Client: This site on a bacterial PTS EIIA type-2 domain-containing protein mixes leucines and valine with histidines, arginines and lysines. How does a small helical binder cover the greasy parts while accommodating their charged neighbors?

The target is: MQVCDILTAHQVSVASEQEGVVRSKADALRRLAALLATGQQGVKSEDIERVLAERERLQSTGVGSGVAIPHGAMEGVERLIGAVLLCPKPIDFDAIDGAPVSILVAVIGPKRATGEHLKTLARISRLLRDETFRRRLLGASTGRAAFELIAAEEGRSVS

The starting minibinder is: SMLDELKDLLRELEKIQDTNPKAKGLAAATREIIAEVEAPGNEPKMAIMLITATGYVRNFLAAQ

Computed backbone of the complex, before any changes:
């Protein structure tokens, strides 16, 4: 399963100064939960936000190099769903390397499909390891443009 | 260490994987995570992958 397979353009957002910058870790989780809830029947943004926050409290999902991968498993979700939030103004996220975060990729999955969840987290991590790709992604002016960059990168990266 | 704990949990999955397809799938994913964690240059990603994988495998085994 590729990263673009759990996304639509509606789950990808750029938080520019004109669109409203993300102010904090808590604000980032709230916005990601709203993106994840978009188009999902029977899944409330508030419940997703709670699940993301609960996982985040165990240890920050800020993996370093300006990247975080908030995630969790919850009832009422039947397949993996994803969201991307790009913060041109980076935020404090308690990342493992102490750096602020500008790229957040969130994943919510069913409690019964944890093998696929783990594989997807590893794929997101691998995709965002490439500094050149991170720079191109942060150059996107819209969520749609960012989504198209992710899809294109995975088309060239198919193993 | 948490990597050592995850390896122990993988051994538990392997004990039941021949008769439990979900355990087999989770074991395969766990081996992939361990390989990523042990690969050179992957240090910043280790904590996230380890803590999530450990929690998922523990919860799965507890439900057996």
């Amino acid at each position: 399963m590729q990263v673009c397979d759990i996304l639509t353009a509606h789950q990808v957002s750029v938080a520019s100064e004109q669109e409203g910058v993300v102010r904090s870790k808590a604000d980032a989780l709230r916005r990601l939960a709203a993106l994840l809830a978009t188009g999902q029947q029977g899944v409330k943004s508030e419940d997703i936000e709670r699940v993301l926050a609960e996982r985040e409290r165990l240890q920050s999902t800020g993996v370093g190099s300006g990247v975080a991968i908030p995630h969790g498993a919850m009832e009422g979700v039947e397949r993996l769903i994803g969201a991307v939030l790009l913060c041109p103004k980076p935020i404090d996220f308690d990342a493992i390397d102490g750096a602020p975060v500008s790229i957040l990729v969130a994943v919510i999955g069913p409690k019964r499909a944890t093998g696929e969840h783990l594989k997807t987290l590893a794929r997101i991590s691998r995709l965002l390891r490439d500094e050149t790709f991170r720079r191109r992604l942060l150059g996107a002016s819209t969520g749609r443009a960012a989504f198209e960059l992710i899809a294109a990168e995975e088309g060239r990266s198919v193993s | 260490s948490m990597l050592d704990e995850l390896k122990d949990l993988l051994r538990e999955l392997e004990k039941i994987q021949d008769t439990n397809p979900k355990a087999k799938g989770l074991a395969a994913a766990t081996r992939e995570i361990i390989a990523e964690v042990e690969a050179p240059g992957n240090e910043p990603k280790m904590a996230i992958m380890l803590i999530t994988a450990t929690g998922y495998v523990r919860n799965f085994l507890a439900a057996q």

Consultant: It begins by laying its second and third helices against the site. Every structure and outcome here comes from a computed prediction, with nothing measured in a lab.

Client: What does K to M at position 22, in binder helix 2, do?

Consultant: The modelled interface improves greatly, and this becomes the working design. K22 only grazes target R112, whereas M22, in a shifted pose, rests against R112 and T114 and makes a backbone hydrogen bond to T114. An uncharged chain probably sits more comfortably beside arginine than lysine does.

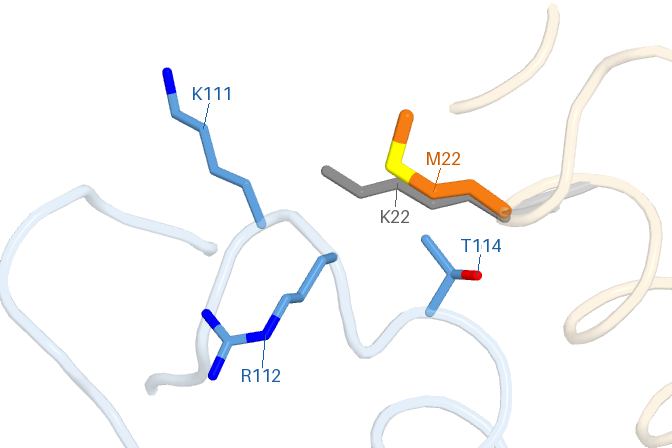
K to M at position 22, with the old side chain gray, the new one orange, and target K111, R112 and T114 blue. Only one of the repeated predictions is pictured each time, with dashes for its possible hydrogen bonds; a bond that most other predictions lack is treated as absent in the text.

Client: And Y to L at position 56, in helix 3?

Consultant: The calculation strongly disfavors it, so Y56 stays. Leucine keeps the ring's contacts with target H117, L118 and L121 but misses H71, and binder T52 loses its hydrogen bond to target S125. The ring's reach seems to matter.

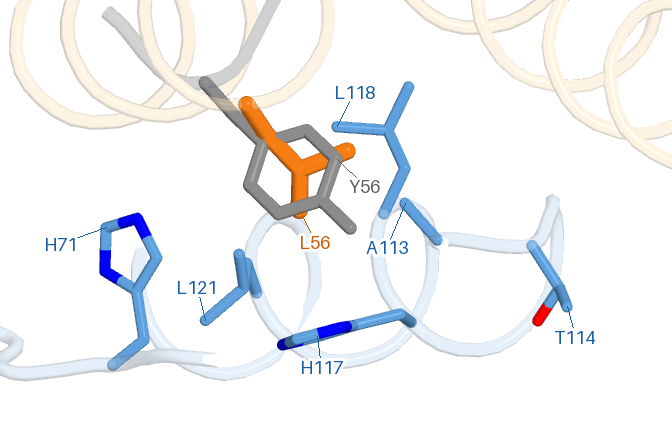
Y to L at position 56, among target H71, H117, L118 and L121.

Client: What about R to H at position 58 with F to L at position 60, both in helix 3?

Consultant: The modelled interface deteriorates sharply. Binder R58 hydrogen-bonds to target Q59 and binder F60 leans on target T114, while neither replacement holds a steady contact. The pose shifts too, and either edit could be responsible.

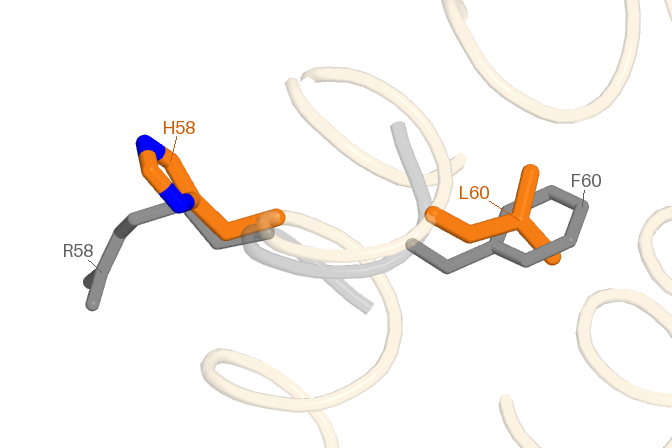
R to H at position 58 and F to L at position 60, with no target residue near enough to draw.

Client: In the same helix, M to F at position 49 with T to Y at position 52?

Consultant: The calculation is about indifferent, and neither is kept. F49 retains target A122 and S125, trading R126 for L121. Y52 leaves target L121 and S125 for the loop from Q59 to V63, hydrogen-bonding to its backbone. Gains and losses may cancel.

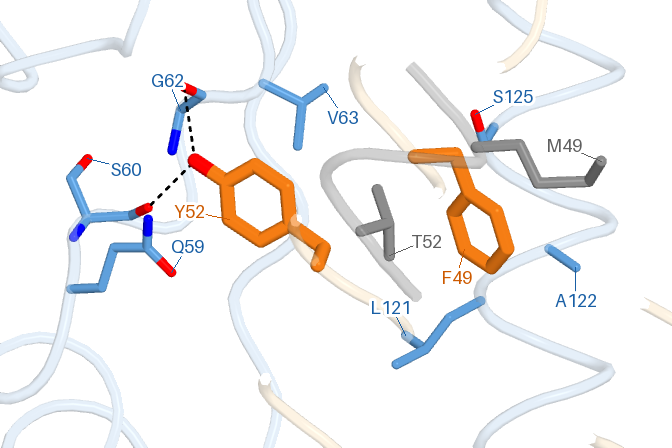
M to F at position 49 and T to Y at position 52, near target S60, G62, L121 and A122.

Client: How does I to S at position 48 fare with M to W at position 49?

Consultant: That pair is heavily disfavored by the calculation. S48 exchanges packing against target V63 and S125 for hydrogen bonds to R55, Q59 and S60, while W49 moves toward target I69 and H71. The shifted binder loses M22's contacts, which the new bonds apparently cannot replace.

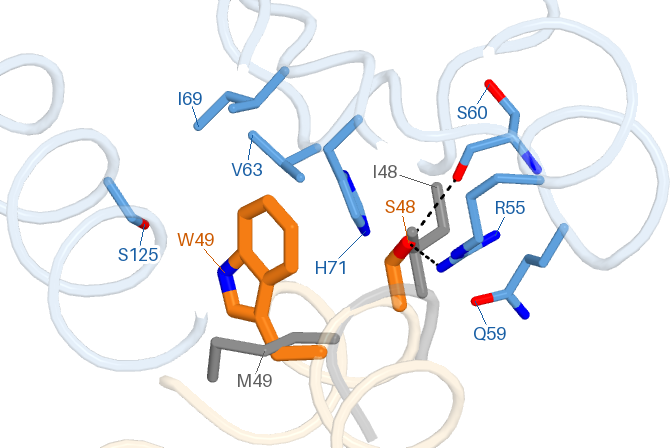
I to S at position 48 and M to W at position 49, near target R55, Q59, I69 and H71.

Client: G to S at position 25, in helix 2?

Consultant: The modelled interface deteriorates markedly. Glycine skims target G115, and serine only brushes G115, E116 and K119. Yet the pose shifts and binder M22 loses target T114, perhaps because the added side chain disturbs a close approach.

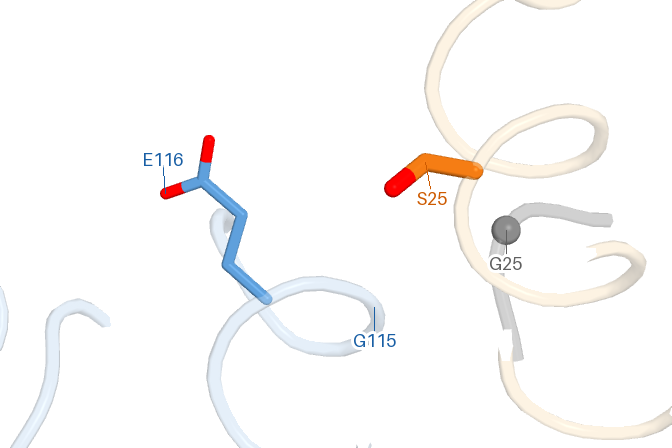
G to S at position 25, beside target G115 and E116.

Client: What happens with I to R at position 51, in helix 3?

Consultant: It is strongly disfavored by the calculation. Isoleucine nestles against target V63 and I96, whereas arginine scarcely reaches Q59 in an altered pose. That nonpolar patch probably suits a charged group poorly.

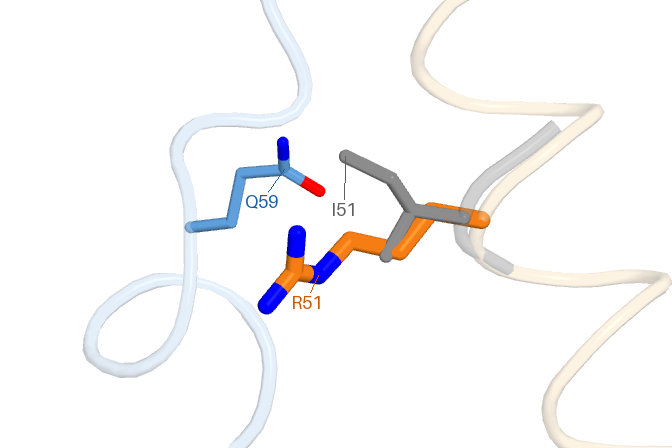
I to R at position 51, near target Q59.

Client: And L to T at position 26, in helix 2?

Consultant: The modelled interface deteriorates severely. L26 covers target T114 and L118, and with threonine the binder cannot be placed reliably. A shorter, more polar side chain plausibly leaves that surface uncovered.

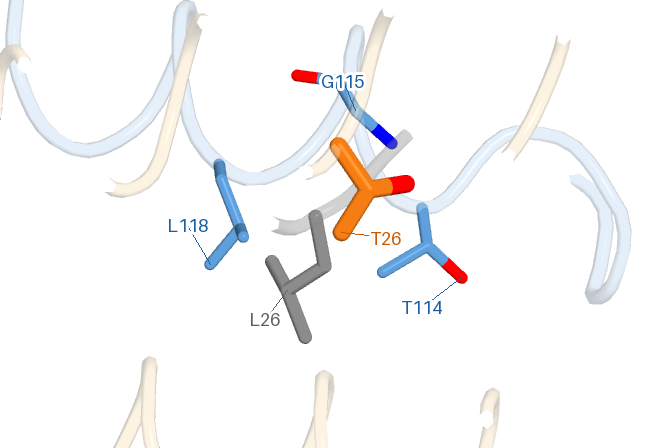
L to T at position 26, with target T114, G115 and L118.

Client: Suppose E to Q at position 36, in helix 2, comes with I to E at position 51?

Consultant: The calculation disfavors that by a wide margin. Q36 still touches target R126 but forfeits the salt bridge. E51 leaves target V63 and I96 to hydrogen-bond with Q59, and the pose moves. Lost charge pairing and lost nonpolar packing could both contribute.

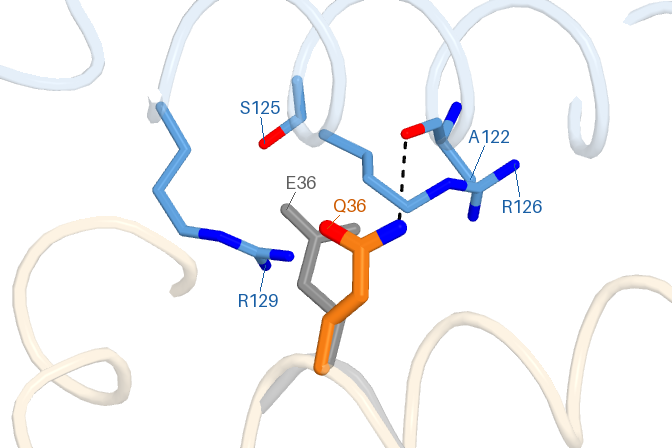
E to Q at position 36, near target A122, R126 and R129.

Client: What of E to I at position 36 with Y to N at position 56?

Consultant: The modelled interface deteriorates greatly, leaving no trustworthy pose. The edits remove both the acid paired with target R126 and the ring lying against H71, H117, L118 and L121, so their effects cannot be separated.

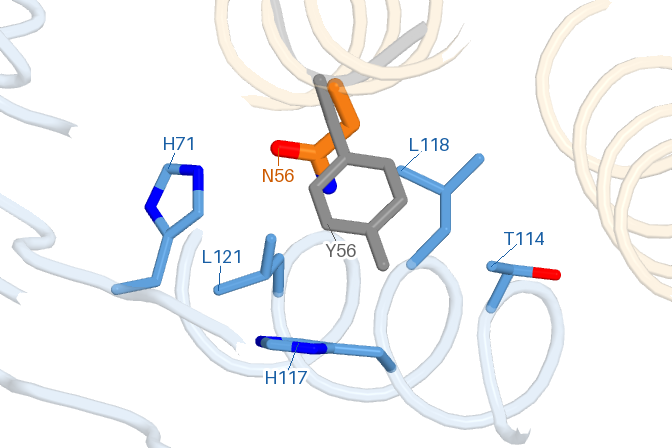
Y to N at position 56, overlaid on the earlier pose beside target H71, H117 and L118.

Client: How about G to S at position 25 with T to I at position 52?

Consultant: This pair is favored by the calculation, and both edits join M22 in the working design. S25 hydrogen-bonds to the backbone of target G115. I52 gives up threonine's hydrogen bond to target S125, keeps L121 and adds V63 and I69, all nonpolar partners. Since S25 alone is strongly disfavored, I52 makes the difference between those rounds, though its effect without S25 is unknown.

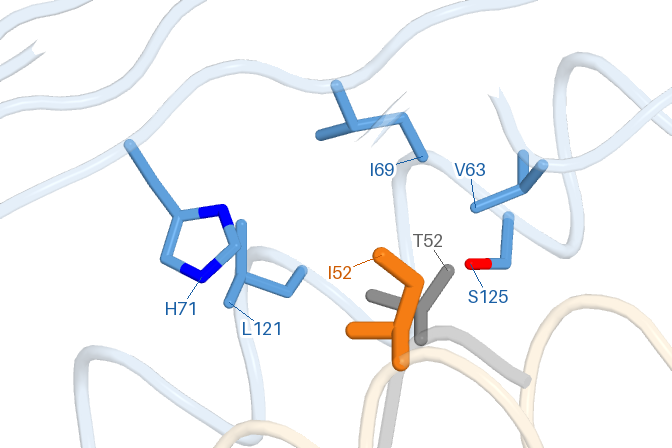
T to I at position 52, among target V63, I69, L121 and S125.

Client: From there, M to N at position 46 with I to V at position 52, both in helix 3?

Consultant: The modelled interface holds about level, and the working design stands. N46 hydrogen-bonds to target R129, which methionine hardly reaches. V52 keeps target L121 but loses V63 and I69.

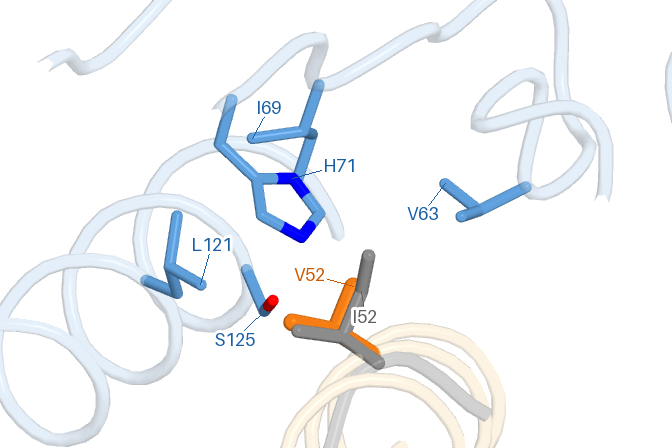
I to V at position 52, with target V63, I69 and L121.

Client: And K to R at position 45, in that helix?

Consultant: The calculation strongly disfavors it. Lysine only grazes target R129, but arginine presses against it, bringing positive charge near both R129 and R134. Repulsion is a likely cause, and binder M22 and S25 also lose their hydrogen bonds to the target.

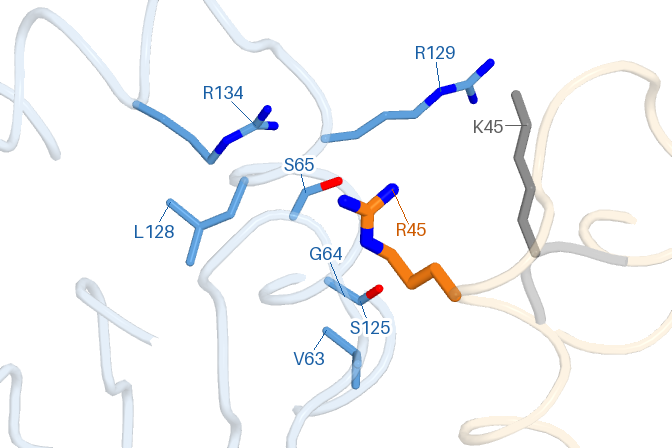
K to R at position 45, near target R129 and R134.

Client: What about I to K at position 52 with Y to F at position 56?

Consultant: The modelled interface deteriorates steeply, and no dependable pose emerges. Lysine puts charge where I52 meets target V63, I69 and L121, and phenylalanine lacks the hydroxyl for Y56's hydrogen bond to target H117. Either could be costly.

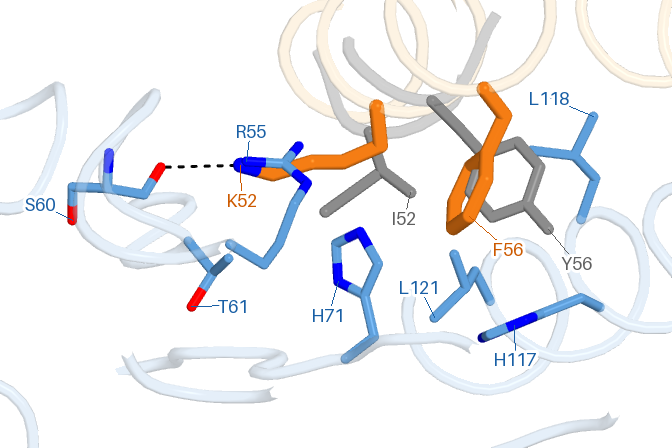
I to K at position 52 and Y to F at position 56, near target R55, H71, H117 and L121.

Client: What does M to N at position 46 do alone?

Consultant: The calculation sees little difference, so M46 remains. The hydrogen bond to target R129 again replaces a faint contact without evident benefit. That suggests valine at binder position 52 is itself roughly neutral in the earlier pair.

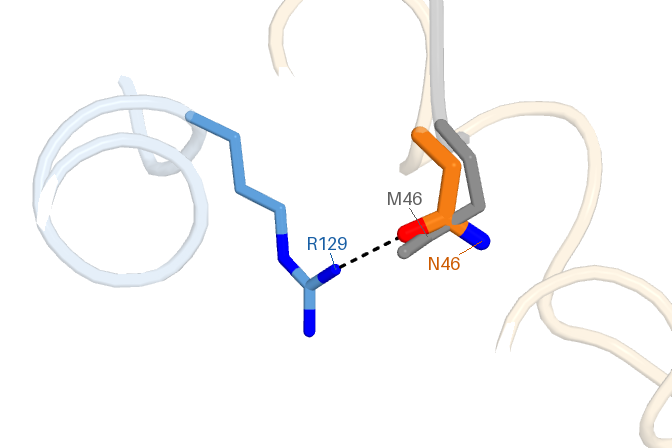
M to N at position 46, beside target R129.

Client: And A to L at position 29, in helix 2, with I to F at position 52?

Consultant: Together they are heavily disfavored by the calculation, and the binder's placement becomes uncertain. A29 fits against target G115, L118 and K119, and I52 against target V63, I69 and L121. Crowding is plausible, but tyrosine is tolerated at 52 in an earlier round, so bulk there is not a sufficient explanation.

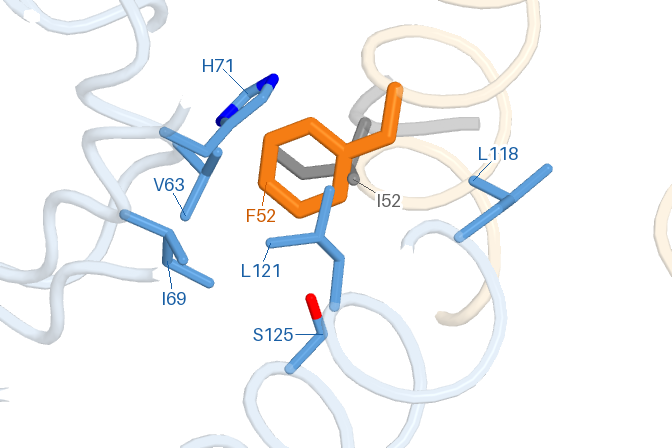
I to F at position 52, among target V63, I69, H71 and L121.

Client: A to D at position 53, in helix 3?

Consultant: The modelled interface deteriorates drastically, with no reliable pose. Alanine only just touches target L118, so lost contact explains little. Aspartate may be forcing a charge against nonpolar surface.

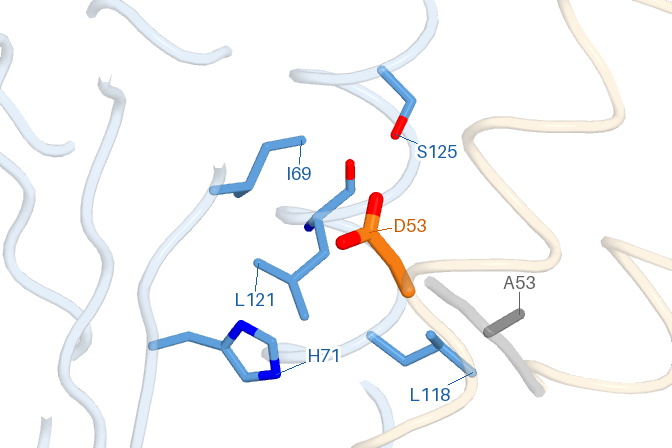
A to D at position 53, overlaid on the earlier pose near target L118 and L121.

Client: In helix 2, S to A at position 25 with I to V at position 33?

Consultant: The modelled interface is essentially unchanged, and neither edit carries forward. A25 loses the hydrogen bond to target G115, while V33 keeps target L118 but releases A122. Neither lost contact appears essential.

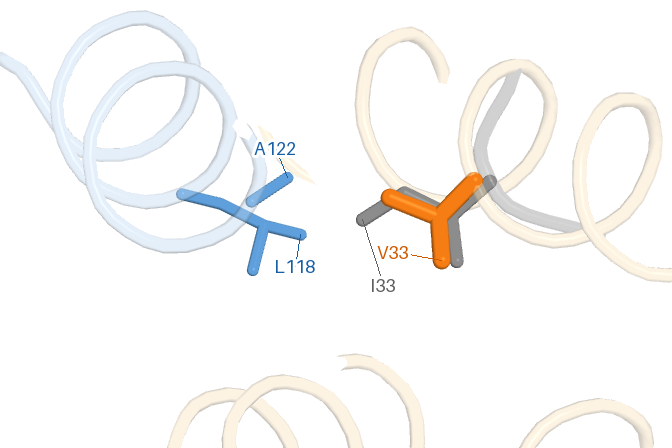
I to V at position 33, with target L118 and A122.

Client: And E to G at position 36 with K to A at position 45?

Consultant: The calculation strongly disfavors the pair. G36 loses the salt bridge to target R126, and A45 trades a glancing contact with target R129 for a backbone hydrogen bond to S125. The missing charge pair or a glycine-loosened helix may matter, but neither edit is isolated.

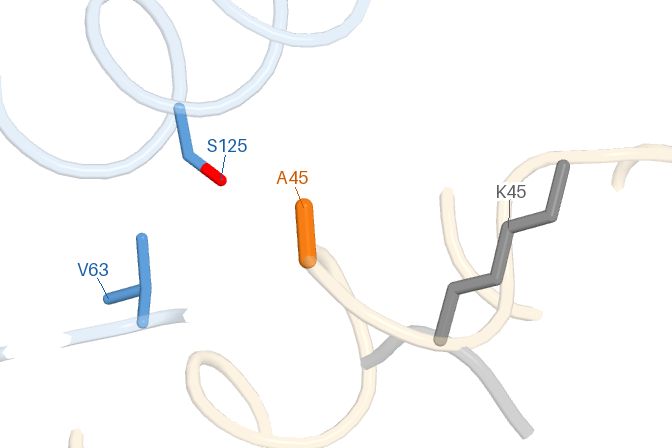
K to A at position 45, near target V63 and S125.

Client: Which design comes out best overall?

Consultant: The working design carrying M22, S25 and I52. Its interface is confidently predicted and greatly favored over the start, although real binding remains unknown.

Its sequence is: SMLDELKDLLRELEKIQDTNPMAKSLAAATREIIAEVEAPGNEPKMAIMLIIATGYVRNFLAAQ

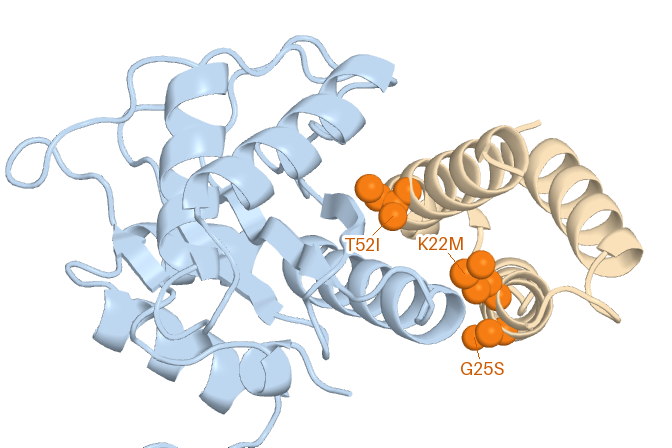
The whole final complex, with the target pale blue, the binder pale orange and side chains that differ from the start as orange spheres.

Client: So what does this target want from a binder?

Consultant: The predictions favor a nonpolar center with compatible charges at its edge. On binder helix 2, that means methionine at 22 beside target R112 and T114, leucine at 26 over target L118, and probably a small residue at 29. On helix 3, they favor isoleucine at 51 against target V63 and I96, isoleucine or valine at 52 against target L121, and tyrosine at 56 reaching the target's histidines. With I52 present, serine or alanine serves at 25.

Binder E36, paired with target R126, also looks worth keeping, as do binder I48, R58 and F60, though that evidence comes only from combined edits. The predictions argue against charge at binder positions 51 and 53, and possibly 52, against arginine at 45 beside the target's arginines, and against shortening the side chains at 26 and 56.